The target is a response regulator from Methylocystis echinoides, possibly just one domain of it.

Target sequence: MRLLIIEENAIIGEDLELSALDLGFREIMRAHDEAAAIEMARAHPPDLIVCDVRLGASTPGVRAVNEILHHGPAAIVFLTGLLPGNEIVVDDAGVAMLGKPFNTRGLREAISRTTTKPAGSYVQVVIR

Starting minibinder: PPPPEEARLRAEAAPLVEALTAVARERGLPASDVEGSLGPPDRPIGVRAQLVAKLERLLERFQ

Computed backbone of the complex, before any changes:
């Protein structure tokens, strides 16, 4: 099972990798931006994507996820740092959200809520 | 006034945050990566109680 982590924060990315290793993942890829994520996913199609909802000040993480899904199926977990007064909701029951900070149990539970999205799927993130 | 448990958690975490900041600087990582890894400051104290163990594990990973 191949995991792609899409996270600009290198320390959070390391934390995710440590948690994934604890869960038994052995093929783990890490991308720090949208372009790298898309390139790596094309070269090595992932089974699971763990992606920050924000990839920088103006880049939503869902954009990278949808480009990857355009070309292949994957299960999706979004990471979020909830801010006061903001609630981020994914409009897809088979896509999971995981709050920062997280632990290995939280990551496992988020993964258990996912279903594999077929190629060509589109996922939306709604702020309410 | 801040809760006593939060003050104790901050005191335990402070030297680990300093060490992680130093490692991040050595590796050329931005200081904002350290701040971001701690999560929002308004998260419940129970979620933050795992912070010390997480920082220790991250520091071991970086050496």
């Amino acid at each position: 099972m191949r995991l792609l982590i899409i996270e600009e924060n290198a320390i959070i990315g390391e934390d995710l990798e440590l948690s994934a290793l604890d869960l038994g993942f052995r093929e783990i890829m890490r991308a720090h931006d949208e372009a790298a994520a898309i390139e790596m996913a094309r070269a090595h199609p992932p089974d699971l994507i763990v992606c920050d909802v924000r990839l920088g000040a103006s880049t939503p993480g869902v954009r990278a996820v949808n480009e990857i899904l355009h070309h292949g199926p994957a299960a999706i977990v979004f990471l979020t740092g909830l801010l006061p007064g903001n609630e981020i909701v994914v409009d897809d029951a088979g896509v999971a959200m995981l709050g920062k900070p997280f632990n290995t149990r939280g990551l496992r539970e988020a993964i258990s809520r996912t279903t594999t999205k077929p190629a060509g799927s589109y996922v939306q993130v709604v702020i309410r | 006034p801040p809760p006593p448990e939060e003050a104790r958690l901050r005191a335990e975490a402070a030297p680990l945050v300093e060490a992680l900041t130093a490692v991040a600087r050595e590796r050329g990582l931005p200081a904002s990566d350290v701040e971001g890894s701690l999560g929002p400051p308004d998260r419940p104290i129970g979620v933050r109680a795992q912070l010390v163990a997480k920082l220790e594990r991250l520091l071991e990973r970086f050496q």

All structures here are computer models, and every effect on binding is predicted from them rather than measured.

## Step 1: D33F, R43S and F62M

With D33F, R43S and F62M, the binder ranks lower than the starting design. Its D33 originally hydrogen-bonds with target N9 and the backbone of A10, while its R43 bonds to the target's K100 backbone and its F62 rests against target E14. The variant has no reliable placement on the target. Lost hydrogen bonds may be responsible, but the mutations cannot be judged separately.

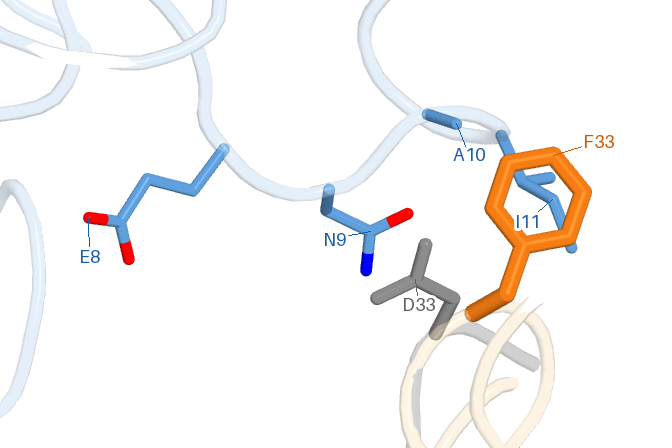
D33F near target N9, A10 and I11, overlaid on the earlier pose, with the old side chain gray, the new one orange and target residues blue. Throughout, dashed lines are the polar contacts of just the one model drawn; the text follows the consensus of the predictions, so the two can differ.

## Step 2: S32I and D33M

The pair S32I and D33M is computed to be unfavorable. Binder S32 only grazes target N9, whereas D33 is closely engaged there. Methionine cannot reproduce aspartate's polar interactions, a plausible cause, although the model is too uncertain to show what either new residue touches.

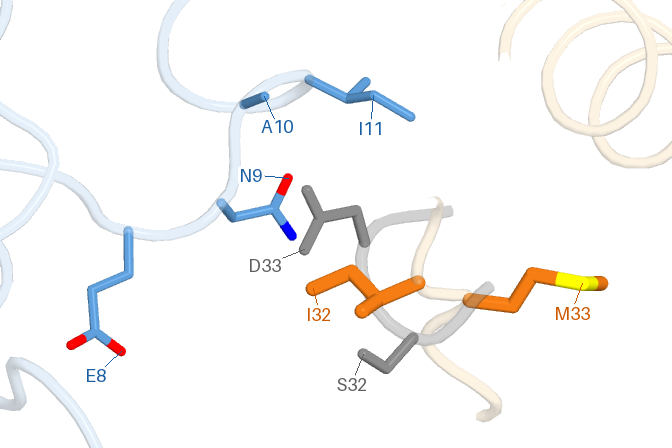
S32I and D33M near target N9, A10 and I11, overlaid on the earlier pose.

## Step 3: D33L, V47M and R57M

Combining D33L, V47M and R57M lowers the ranking. Binder V47 has little contact to lose, but R57 gives up a salt bridge with target D22. No dependable pose emerges. Each hydrophobic replacement of D33 has now accompanied a decline, though never as the only mutation.

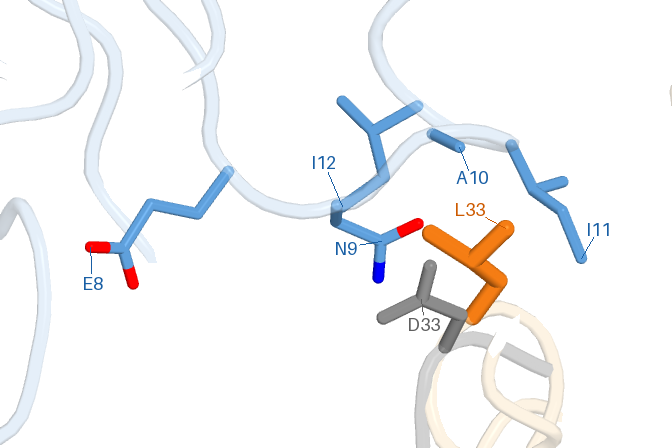
D33L near target N9, A10 and I11, overlaid on the earlier pose.

## Step 4: V34I, S37D and R57Q

The variant carrying V34I, S37D and R57Q ranks lower. Binder V34 and S37 both lie against target I11, a nonpolar neighbor that may suit a charged aspartate poorly. Glutamine at 57 also lacks the charge to pair with target D22. These remain inferences, since the binder's position is unresolved.

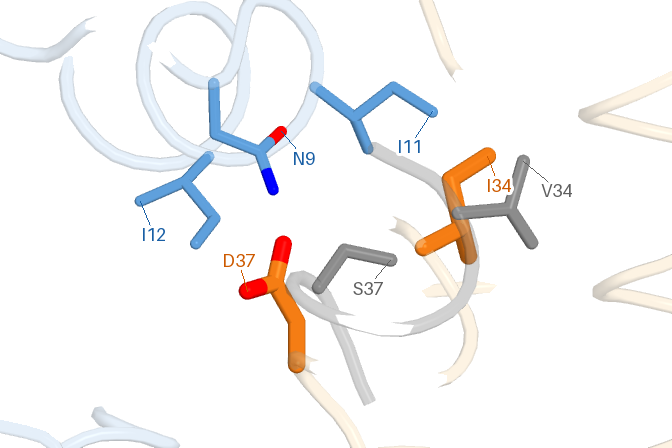
V34I and S37D near target N9, I11 and I12, overlaid on the earlier pose.

## Step 5: L58F and F62Y

Together, L58F and F62Y are computed to be unfavorable. Binder L58 fits against target I11, E14 and D15, with F62 alongside at E14. Larger side chains might crowd this stretch of target helix, but there is no trustworthy pose to confirm it.

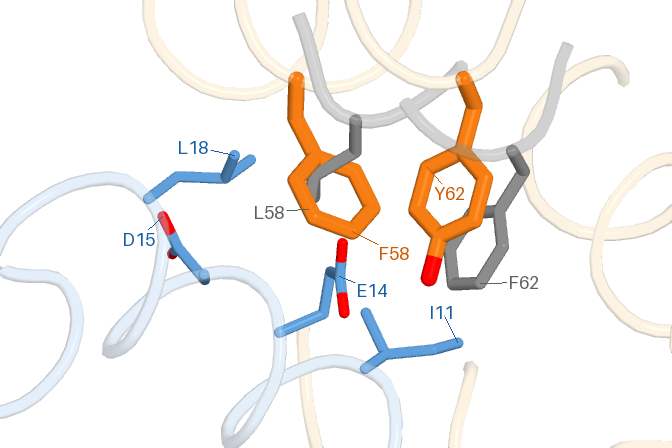
L58F and F62Y beside target I11, E14, D15 and L18.

## Step 6: A13I

A13I ranks higher and becomes the best design so far. This position in the binder's first helix makes no consistent contact with the target before or after, so contacts do not explain the gain.

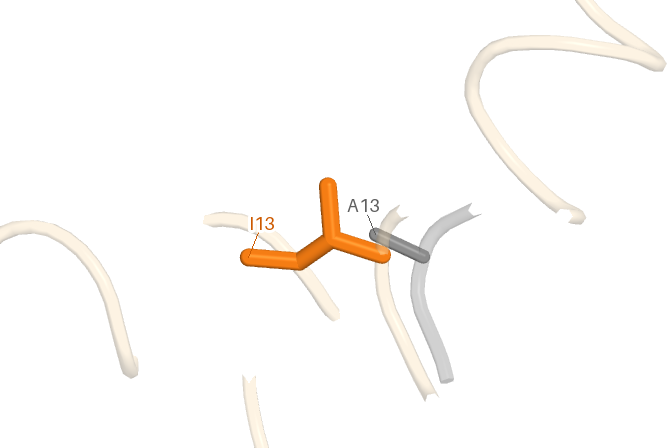
A13I, with no target residue close enough to draw.

## Step 7: R43K, Q50K and K54L

R43K, Q50K and K54L together rank far below the best design so far. Binder R43 had been hydrogen-bonding to the target's K100 backbone, and Q50 to target N103. K54 had linked two parts of the target, forming a salt bridge with helical D15 and a hydrogen bond to the loop backbone at F102. Leucine can do neither, which may contribute, but the variant cannot be placed with confidence.

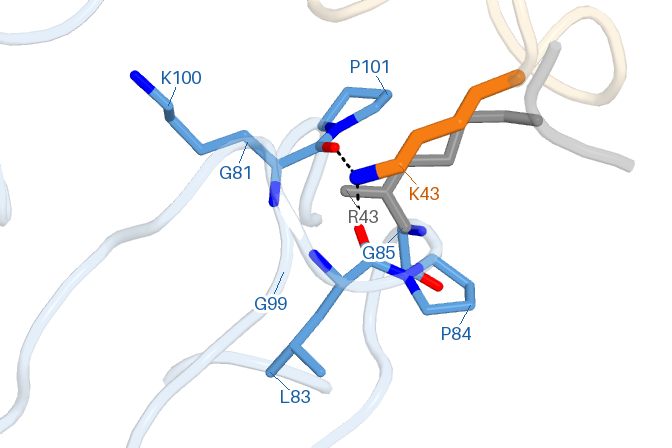
R43K near target L83, K100 and P101.

## Step 8: K54H

On its own, K54H is computed to be unfavorable. The histidine still touches and hydrogen-bonds to target D15, but the salt bridge and the bond to F102 disappear. The binder shifts: its S37 reaches target I12, while its L20, L29 and R43 lose their packing on target I11, A10 and P101, respectively. Lysine's length and charge both seem useful, as histidine is shorter and mostly neutral.

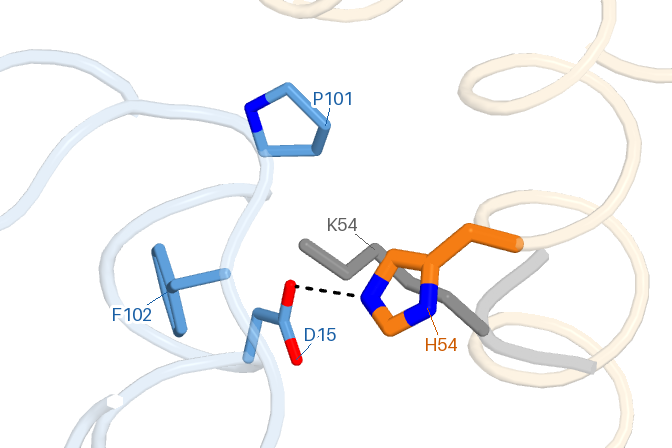
K54H beside target D15, P101 and F102.

## Step 9: L20F and R57Q

The ranking falls with L20F and R57Q. Binder L20 had been touching target I11, and R57 had been lying along target L18 while pairing with D22. The new pose is uncertain. Every variant that removes R57's charge ranks lower, suggesting the salt bridge matters, though each also carries other mutations.

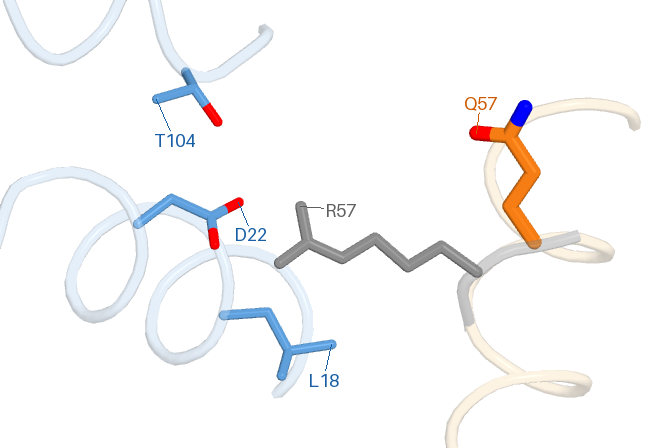
R57Q beside target L18 and D22.

## Step 10: S37F and Q50M

With S37F and Q50M, the design ranks far higher, and both are carried forward. Binder S37 touched only target I11, whereas phenylalanine spreads across I11, I12 and D15. At binder position 50, methionine trades a hydrogen bond with target N103 for packing along P101, F102 and N103. Burying more nonpolar surface probably outweighs that lost bond and a lost contact between binder F62 and target I11. How the two mutations share the gain is unknown.

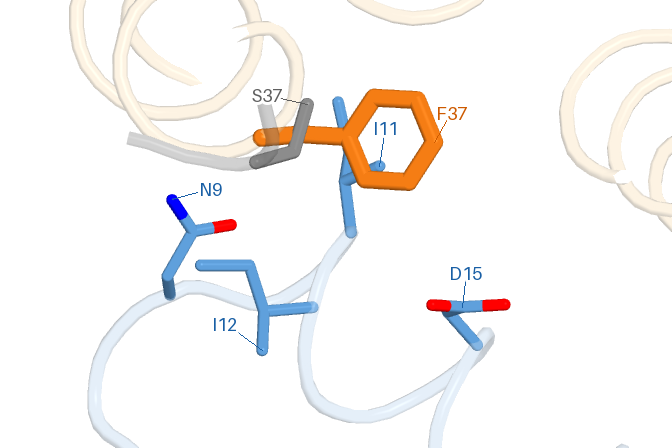
S37F beside target N9, I11, I12 and D15.

## Step 11: R61E and F62L

R61E with F62L leaves the ranking about the same, and neither is kept. Binder R61 had formed salt bridges with target E14 and E17. Glutamate loses them and puts a like charge near E14, though it still touches target L18. Leucine at 62 preserves the packing on E14. Those exposed salt bridges may be worth little, or F62L may offset their loss.

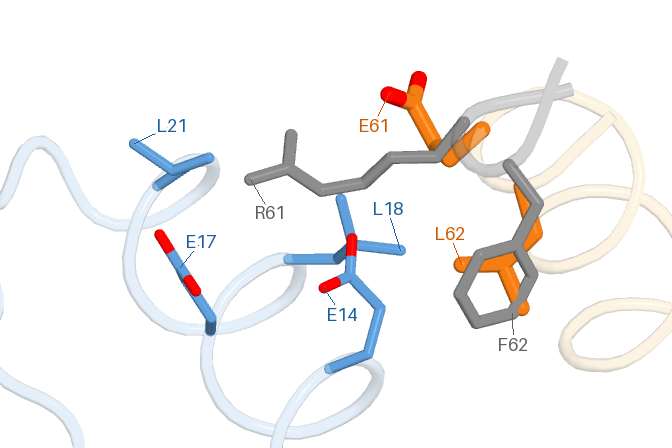
R61E and F62L beside target E14, E17, L18 and L21.

## Step 12: A24Q, R61E and F62W

The combination of A24Q, R61E and F62W is computed to be strongly unfavorable. Binder Q24 presses on target I11, which alanine only brushed, and W62 contacts I11 instead of E14. E61 lacks arginine's salt bridges and now scarcely reaches target L18. Since R61E was tolerated in step 11, crowding around I11 by the other two is a reasonable suspect.

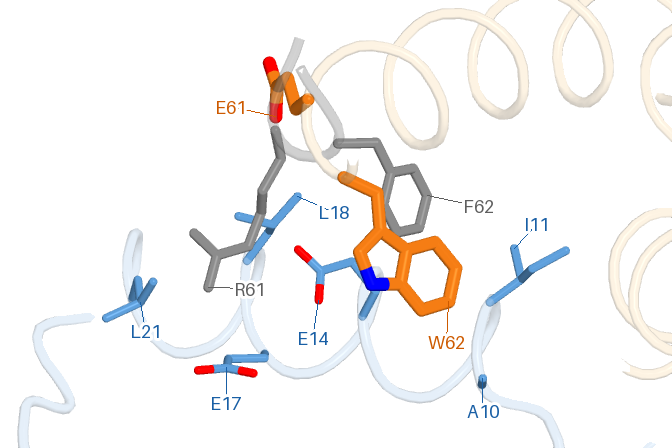
R61E and F62W near target I11, E14, E17 and L18.

## Step 13: L29F

L29F is computed to be roughly neutral and is not retained. In this binder loop, leucine touches target A10, and phenylalanine extends the contact to I11. Extra contact does not always improve a prediction, perhaps because I11 is already well covered.

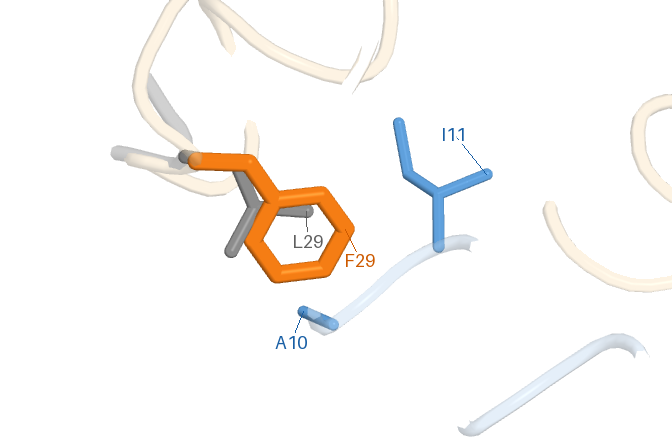
L29F beside target A10 and I11.

## Step 14: P4E and R48Q

P4E plus R48Q ranks higher, giving a new best design so far. Neither position, in the binder's first and third helices, engages the target consistently, and binder R43 loses its packing on target P101. The contacts offer no explanation for the gain.

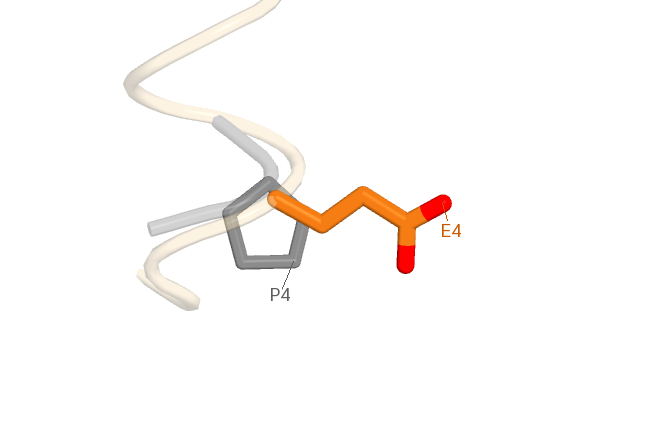
P4E, with no target residue close enough to draw.

## Step 15: E6D, P15E and A49I

The set E6D, P15E and A49I is computed to be favorable, and all three are kept. None of these binder positions has a lasting target contact before or after. Removing a proline may steady the first helix, but that is conjecture.

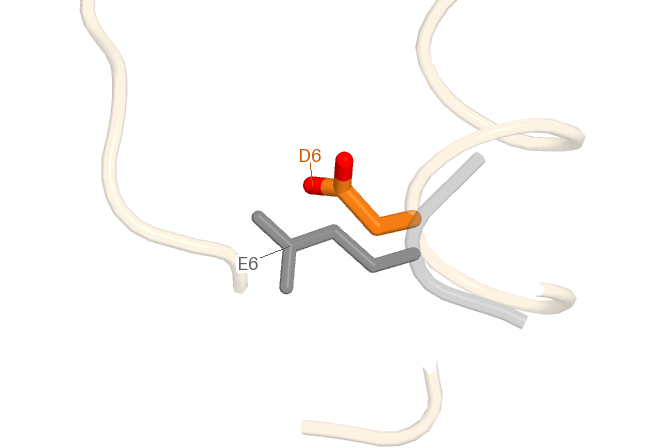
E6D, with no target residue close enough to draw.

## Step 16: R43S

R43S ranks lower and is dropped. By now binder R43 has no persistent target contact, and serine makes none either. However, binder M50 loses its packing on target F102, so the arginine may help indirectly.

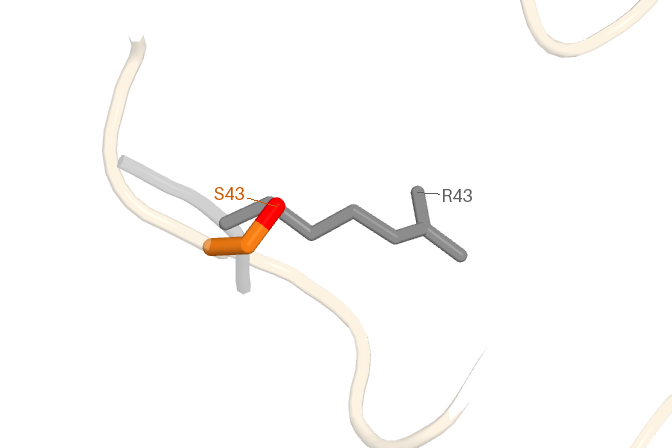
R43S, with no target residue close enough to draw.

## The overall best design

The design from step 15 ranks far above the start and has a confidently predicted interface. It carries P4E, E6D, A13I, P15E, S37F, R48Q, A49I and Q50M.

Final sequence: PPPEEDARLRAEIAELVEALTAVARERGLPASDVEGFLGPPDRPIGVQIMLVAKLERLLERFQ

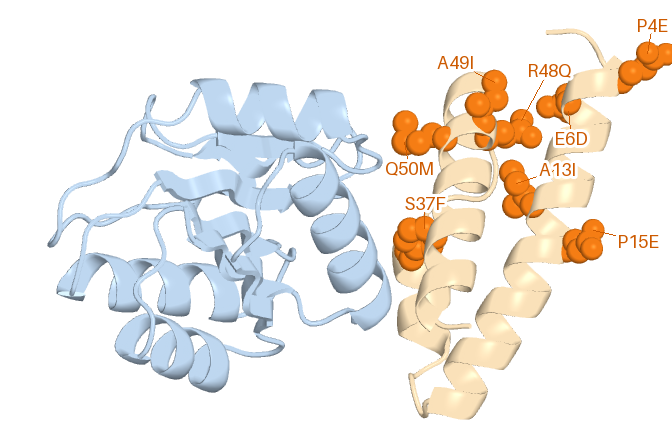
The final complex, with the target pale blue, the binder pale orange and side chains that differ from the start as orange spheres.

## What this target wants

The predictions favor nonpolar cover for target A10, I11 and I12, supplied by binder L20, L29, V34 and the aromatic F37. They also favor hydrophobic side chains along the target's P101 to N103 loop, here V47 and M50. The largest gain comes from introducing F37 and M50 together.

Around this packing, the predictions favor long, positive binder side chains facing the acidic target helix: K54 at D15 and, less certainly, R57 at D22. Binder D33 appears worth keeping for its hydrogen bonds at target N9 and A10, as does R43 despite its lack of steady contact. Binder L58 and F62 lie against target E14, where the neighboring R61 looks more negotiable.

The changes to avoid, on these predictions, are replacing K54 with a shorter or uncharged residue and, more tentatively, making position 33 hydrophobic, neutralizing R57, or adding bulk at binder positions 20, 24, 58 and 62.